# Mutations in a minibinder designed against RecR

The target was recombination protein RecR from *Xanthomonas axonopodis* pv. *citri*.

Target sequence: MSTLLEQLIEAFRVLPGVGQKSAQRMAYHVLEREREGGRRLAAALGSAVEKVGHCVQCRDFTESEICTICASSSRDRQQLCVVESPADRLAIEHATGYRGLYFILQGRLSPLDGIGPRELGLDRLSERLAAGEVTEMIIATNATVEGEATAHYLAQLARQHAVRPSRLAQGMPLGGELEYVDRGTLSHAFGTRSEVL

Starting binder sequence: DDEQFDMFAEFLLIFFKQDDEELVKSYIKELFSELAKRNPKKYKEYLEIFSDPKYDDKLKKVVEKYLDDEFFKKNGKSPEDVVNFFRNIAKELQ

Predicted complex (target, then binder):
Amino acid sequence: MSTLLEQLIEAFRVLPGVGQKSAQRMAYHVLEREREGGRRLAAALGSAVEKVGHCVQCRDFTESEICTICASSSRDRQQLCVVESPADRLAIEHATGYRGLYFILQGRLSPLDGIGPRELGLDRLSERLAAGEVTEMIIATNATVEGEATAHYLAQLARQHAVRPSRLAQGMPLGGELEYVDRGTLSHAFGTRSEVL
Amino acid sequence: DDEQFDMFAEFLLIFFKQDDEELVKSYIKELFSELAKRNPKKYKEYLEIFSDPKYDDKLKKVVEKYLDDEFFKKNGKSPEDVVNFFRNIAKELQ
């Protein structure tokens, strides 16, 4: 039987990027300096793990069956923005004036990780497209090899249902230097270069 | 196993439908690079399958399963052309 300190250290290691030394520092910090904060953290973790699920329509995190965006009568139900993660959805919601709906894949196609269309909920997405409300699918997967493969697959799925697929413009990052841009992004930006009018 | 290979090959064929061959080649090379990092044993296995002519019939079956006659007619290509394209990429990676 491990000690409570050992159990706490091991519990912190469930977090991504947290190794043995980091977990130990977190545990010591909580016990030495933040016991009230530790109690709040424990309560929040317990409640969220028990009560936060996935929206049945878009698969975002929600405490309800249907999230507030999907339930909202003010949203444009003809536009569907497909993202890889809840964090990506939040990024779009914060950075843009987008007022359509979302679908969250919770990943990307990855034959290397055994992630196919079923794991991404593409059967659910296909049913939603077949319902006939959506006229445009905005494909906002990341500009990685797997994100581009996912985008291509989604575009084909959209066309099968007479839904217009669109892709976020992919070009040089603002404020970046060429030597630090990943090769796939640079290659794509170069190949899709525009005339200067 | 064979199911995992079929999934990998289907994924590659998604890219092949694009018009820009250099972009397609770049994506395929990057996927092989990630495979080499994550599973060197499968990297060597898949690289051999794509590069050695003894596997041409296996590769043709996968190509013909996921690309139809309309694709080949539209692009002026044969299943063998697709297999040769992948083989050339595999040889460049060796």
């Amino acid at each position: 039987m491990s000690t409570l300190l050992e159990q706490l250290i091991e519990a912190f290691r469930v977090l991504p990027g947290v190794g043995q030394k980091s977990a130990q520092r977190m545990a010591y910090h909580v016990l030495e300096r933040e016991r009230e904060g530790g109690r709040r953290l424990a309560a929040a973790l317990g409640s969220a793990v028990e009560k936060v699920g996935h929206c049945v329509q878009c698969r975002d995190f929600t405490e309800s069956e249907i999230c507030t965006i999907c339930a909202s009568s003010s949203r444009d139900r003809q536009q569907l923005c497909v993202v890889e993660s809840p964090a990506d959805r939040l990024a779009i919601e914060h950075a843009t004036g987008y007022r359509g709906l979302y679908f969250i894949l919770q990943g990307r196609l990855s034959p290397l990780d055994g992630i196919g269309p079923r794991e991404l909920g593409l059967d659910r997405l296909s049913e939603r497209l077949a319902a006939g409300e959506v006229t445009e699918m905005i494909i906002a997967t990341n500009a990685t090899v797997e994100g581009e493969a996912t985008a291509h697959y989604l575009a084909q799925l959209a066309r099968q249902h007479a839904v217009r697929p669109s892709r976020l413009a992919q070009g040089m990052p603002l404020g970046g230097e060429l030597e630090y841009v990943d090769r796939g992004t640079l290659s794509h930006a170069f190949g899709t270069r525009s005339e200067v009018l | 196993d064979d199911e995992q290979f079929d999934m990998f090959a289907e994924f590659l064929l998604i890219f092949f439908k694009q018009d820009d061959e250099e972009l397609v080649k770049s994506y395929i090379k990057e996927l092989f690079s990630e495979l080499a990092k994550r599973n060197p044993k499968k990297y060597k296995e898949y690289l051999e399958i794509f590069s050695d002519p003894k596997y041409d019939d296996k590769l043709k079956k996968v190509v013909e399963k996921y690309l139809d006659d309309e694709f080949f007619k539209k692009n002026g290509k044969s299943p063998e052309d697709v297999v040769n394209f992948f083989r050339n990429i595999a040889k460049e990676l060796q």

All structures and binding changes described here were predicted by a computational model, and none was measured.

## Q18N and L23K

Relative to the starting sequence, the Q18N/L23K mutant was predicted to bind better. The starting binder could not be placed reliably on the target. In the mutant, N18 in the binder's first helix rested against target H152, while K23 in the second helix found no consistent partner. The shorter amide may have suited the histidine, or lysine an exposed site, but the two effects were not separated. This mutant became the parent sequence.

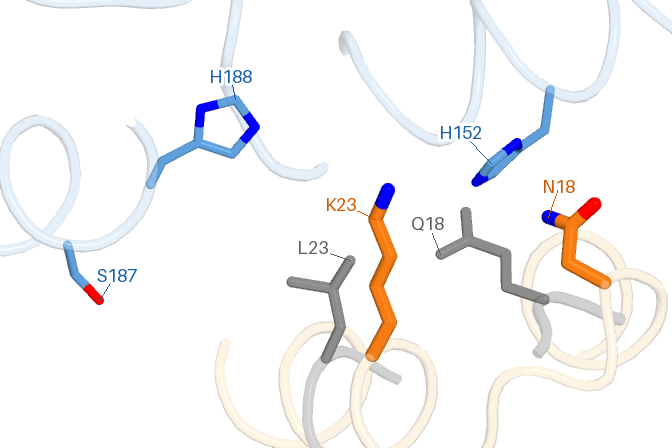
Q18N and L23K with target H152, S187 and H188, showing old side chains in gray, new ones in orange and target residues in blue. Here and below, any dashes link polar atoms that lie close in one sampled model; the text counts only contacts that most of the models share.

## D1S, D19E and E34R

For predicted binding, the combination of D1S, D19E and E34R was beneficial. In the second helix, E34 had only grazed target L112, whereas R34 formed a salt bridge with target E146. In the loop between the first two helices, D19 had lacked a stable contact. The longer E19 lay against target H152 and hydrogen-bonded to it, although this put its negative charge near target E148. Position 1 stayed out of the interface. The new polar contacts plausibly explained the gain, and all three mutations were kept.

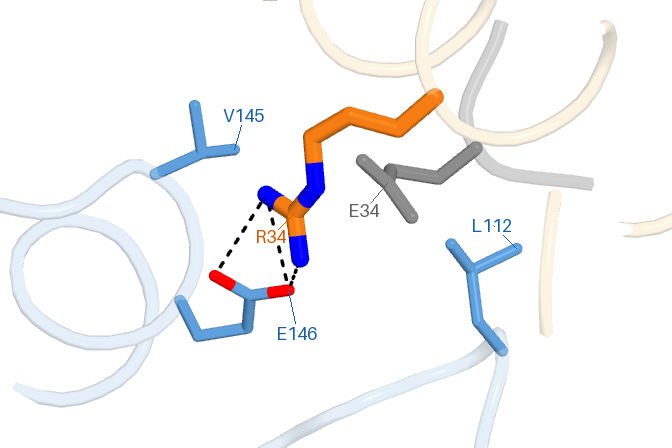
E34R with target L112, V145 and E146.

## K17I, N18Q and E19D

Computed affinity after K17I, N18Q and E19D was reduced. I17 lost the lysine's marginal contact with target Q156. Q18 added a hydrogen bond to target H152, but the shortened D19 no longer engaged that residue. Elsewhere, binder D20 gained a hydrogen bond to target H188 and binder K23 a salt bridge to target E148, while binder I14 and F15 came away from target H152 and E148, respectively. The new polar contacts apparently did not repay what was lost, and the parent sequence was retained.

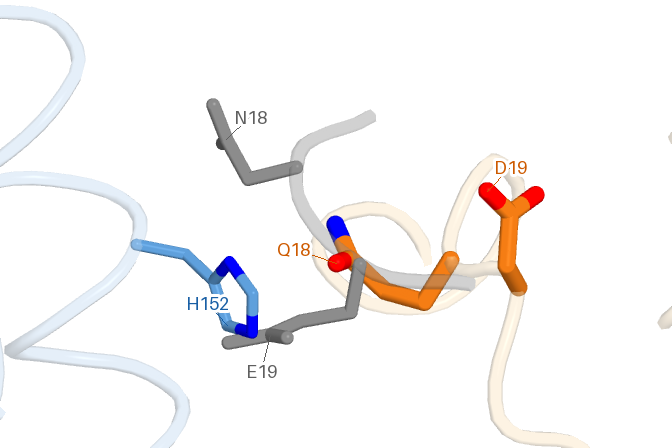
N18Q and E19D with target H152, the old binder superimposed on the new pose.

## N18R and L31M

Per the model, N18R with L31M severely impaired recognition of the target. In the parent sequence, N18 had leaned on target H152, and L31 in the second helix had brushed target L112. The mutant had no dependable binding mode, so its contacts could not reveal the cause. A long, charged arginine may have fitted poorly beside the histidine, though the methionine could also have contributed. Neither mutation was kept.

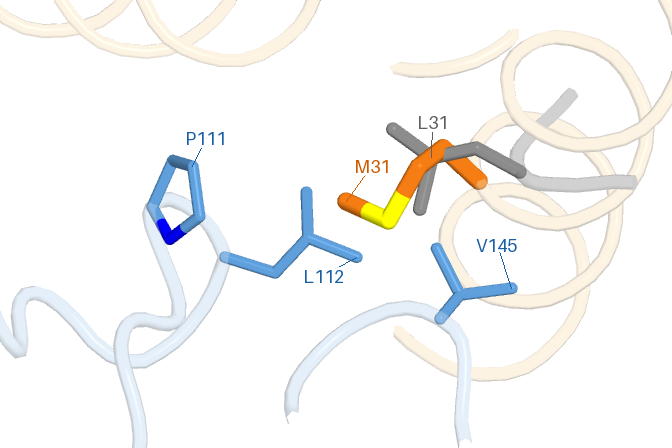
L31M with target P111, L112 and V145.

## E19N and R34W

E19N and R34W were evaluated together, and the predicted effect on binding was strongly unfavorable. They replaced the glutamate that hydrogen-bonded to target H152 and the arginine that paired with target E146, and the binder could no longer be positioned with confidence. Tryptophan is bulky and cannot form a salt bridge, which made it a plausible cause, but it was not tested alone. The parent sequence stood.

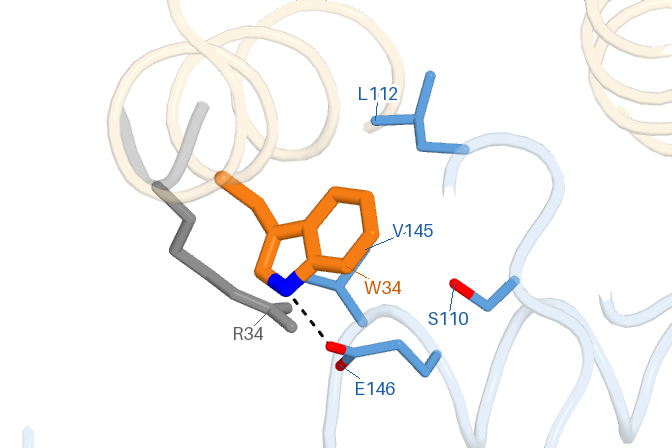
R34W with target S110, L112, V145 and E146.

## M7F and R38E

With M7F and R38E in place, the modelled binder engaged the target better than the parent sequence did. M7, in the first helix, had contacted target G114, whereas F7 spread across S110, P111, I115 and G116 of the same target loop. In the second helix, R38E gave up packing against target L112 and a salt bridge to target D113, leaving like charges close together. The broad aromatic contact probably outweighed any electrostatic cost. Both mutations were carried forward.

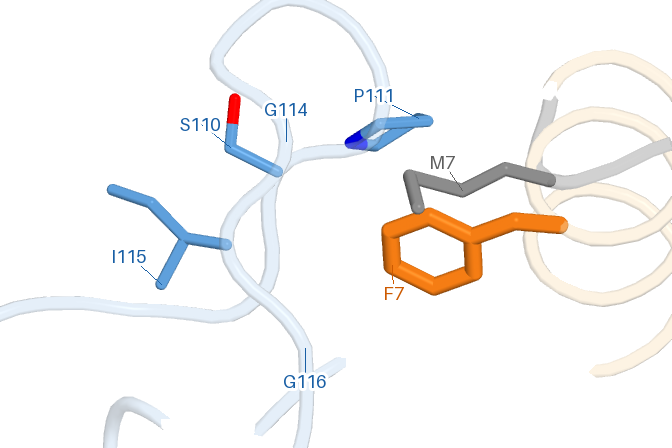
M7F with target S110, P111, G114, I115 and G116.

## F15H

Compared with the parent sequence, F15H was expected to bind better. F15, in the first helix, had lain against V145, E148 and A149 of a target helix. Histidine preserved these contacts and added a hydrogen bond to the backbone of V145. A flat ring that could also donate a hydrogen bond seemed to suit this partly polar patch, and H15 entered the parent sequence.

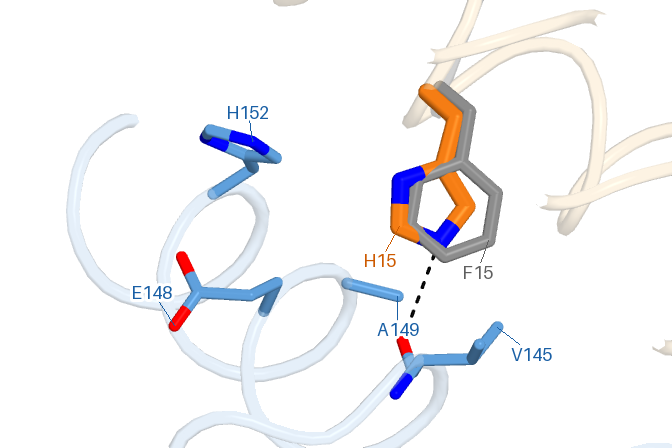
F15H with target V145, E148, A149 and H152.

## F7Y, F8K and K17L

For modelled binding, the combination of F7Y, F8K and K17L was highly detrimental. F7 had covered the target loop, F8 had pressed against target P111 and L112, and K17 had just reached target Q156. No reliable complex emerged for the mutant. Placing a charge against proline and leucine was a likely liability, although the tyrosine hydroxyl and the change at position 17 could not be excluded. All three were discarded.

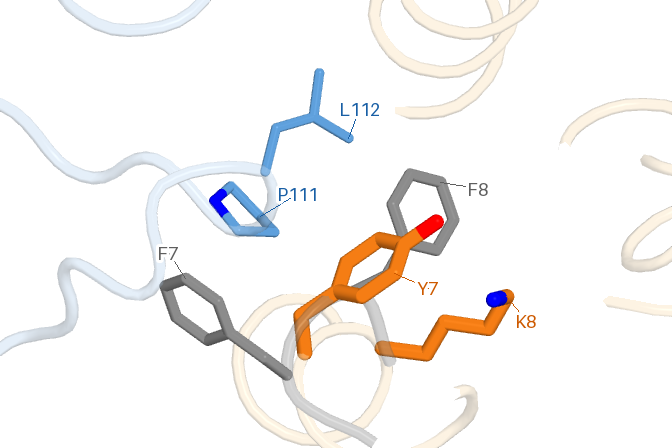
F7Y and F8K with target P111 and L112, the old binder superimposed on the new pose.

## F11T, N18Q and E19Y

Predicted affinity after F11T, N18Q and E19Y was greatly reduced. F11, in the first helix, had bridged the target's loop (L109 and P111) and helix (V145, E146 and A149), while N18 and E19 had both met target H152. The mutant's placement was uncertain. A small, polar threonine could hardly fill the space of that central ring, which suggested a cause without isolating it. The parent sequence was unchanged.

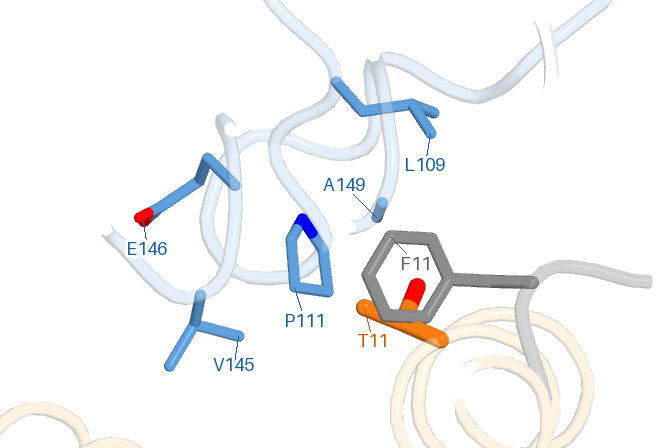
F11T with target L109, P111, V145, E146 and A149.

## H15F, Y27V and E38K

According to the model, H15F, Y27V and E38K together slightly enhanced recognition. E38 by then only skimmed target L112, whereas K38 hydrogen-bonded to its backbone and formed a salt bridge with target D113. Restoring F15 kept the packing against target V145, E148 and A149 but sacrificed the histidine's hydrogen bond. In the second helix, V27 retained little of the tyrosine's contact with target V145. Binder K17 also gained a hydrogen bond to target Q156. Gains and losses may have nearly cancelled, and all three mutations were adopted.

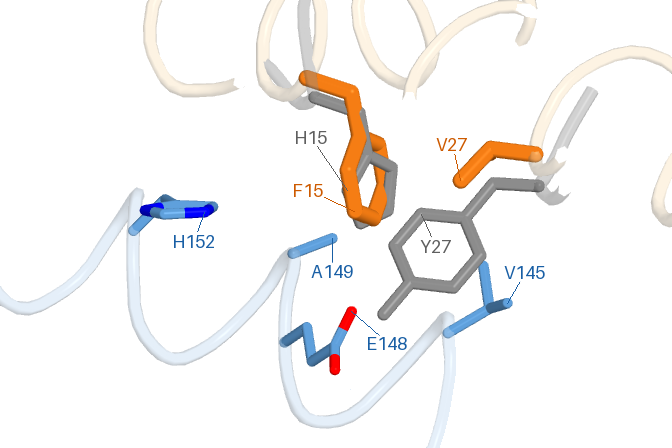
H15F and Y27V with target V145, E148, A149 and H152.

## F7L

F7L was assessed for its effect on binding, and the prediction was unfavorable. Leucine contacted target P111 and G114 but lost the ring's contacts with S110, I115 and G116. The hydrogen bond from binder K17 to target Q156 also disappeared. This single mutation suggested that hydrophobicity alone was insufficient, and that the loop was better matched by a broad, flat side chain. F7 was retained.

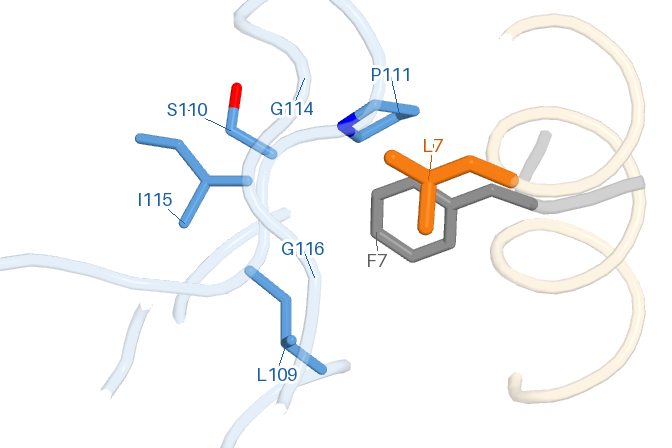
F7L with target L109, S110, P111, G114, I115 and G116.

## F7Q and Y43A

With F7Q and Y43A in place, the target was predicted to be engaged less well than by the parent sequence. Q7 made only glancing contact with target P111 and G114. Binder F8 and F11 lost contact with target L112 and E146, respectively, although binder F15 now reached target H152. Position 43, in the third helix, had no lasting target contact before or after. Loss of the ring at position 7 was thus the likelier cause, and neither mutation was kept.

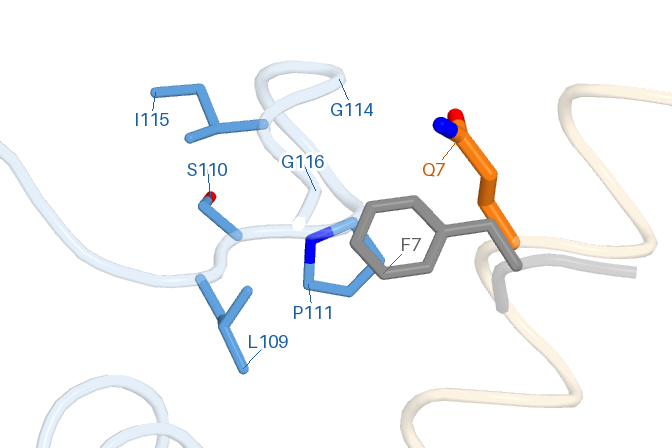
F7Q with target L109, S110, P111, G114, I115 and G116.

## E19Y

Relative to the parent sequence, E19Y was computed to bind about equally well. Tyrosine preserved the packing and hydrogen bond with target H152, and replaced the like-charge approach to target E148 with a hydrogen bond. Binder F7 also reached target L109. However, the hydrogen bonds from binder K17 to target Q156 and from binder K38 to the backbone of target L112 were lost, perhaps offsetting those gains. The parent sequence kept E19.

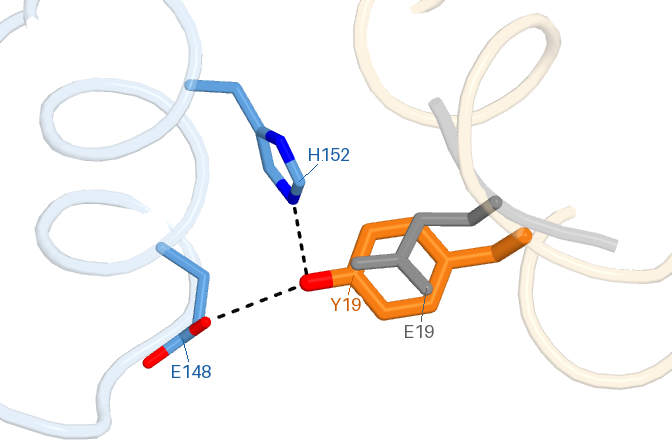
E19Y with target E148 and H152.

## K38F

For predicted binding, K38F was essentially neutral. Phenylalanine lost the lysine's interactions with target L112 and D113 and made no persistent contact of its own. Binder L31 settled against target L112, while binder K17 lost its hydrogen bond to target Q156. The polar contacts may have been worth little, as is common where water competes for them, or the new packing may have compensated. K38 stayed.

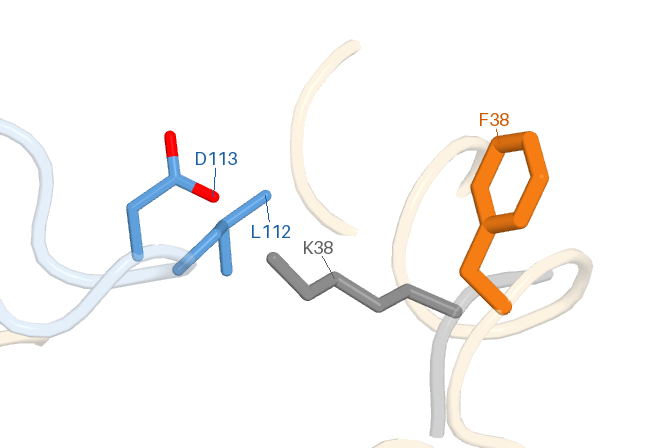
K38F with target L112 and D113.

## The resulting design

The best design was the parent sequence established by H15F, Y27V and E38K. It had a confidently modelled interface and was predicted to bind far better than the starting binder, from which it differed by D1S, M7F, Q18N, D19E, L23K, Y27V, E34R and R38K.

Final binder sequence: SDEQFDFFAEFLLIFFKNEDEEKVKSVIKELFSRLAKKNPKKYKEYLEIFSDPKYDDKLKKVVEKYLDDEFFKKNGKSPEDVVNFFRNIAKELQ

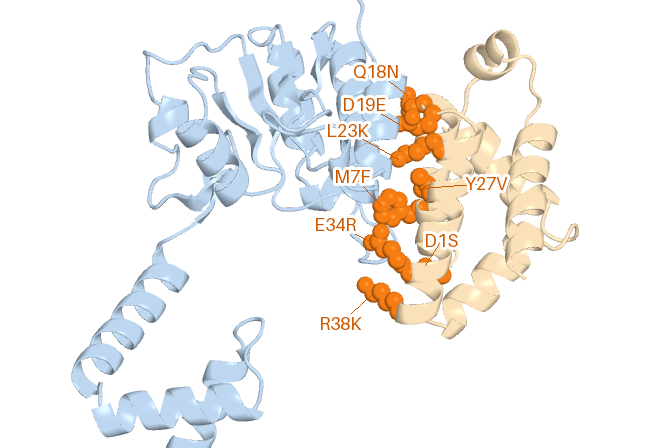
The whole final complex, with the target in pale blue, the binder in pale orange and side chains that differ from the start as orange spheres.

## What the predictions favored

The predictions favored an aromatic face on the binder's first helix. F7 and F8 covered the target loop around P111, F11 spanned loop and helix, and F15 lay beside I14 on the target helix. The evidence was clearest at position 7, where phenylalanine outperformed leucine. Positions 8 and 11 were changed only alongside others, and position 15 accepted either phenylalanine or histidine. In the second helix, binder E30 and L31 added packing against target V145, and L35 against target L112.

Around this core, the favored binders had a compact asparagine at 18 beside target H152, a side chain at 19 long enough to hydrogen-bond to that histidine (glutamate or tyrosine), and positive residues at 23 and 34 opposite target E148 and E146. The salt bridge from position 38 and the hydrogen bond from position 17 appeared dispensable.

The predictions argued against replacing the rings at 7, 8 and 11 with smaller, polar or charged side chains. They also disfavored mutants carrying arginine or glutamine at 18, aspartate or asparagine at 19, or tryptophan at 34, although none of those mutations was tested alone.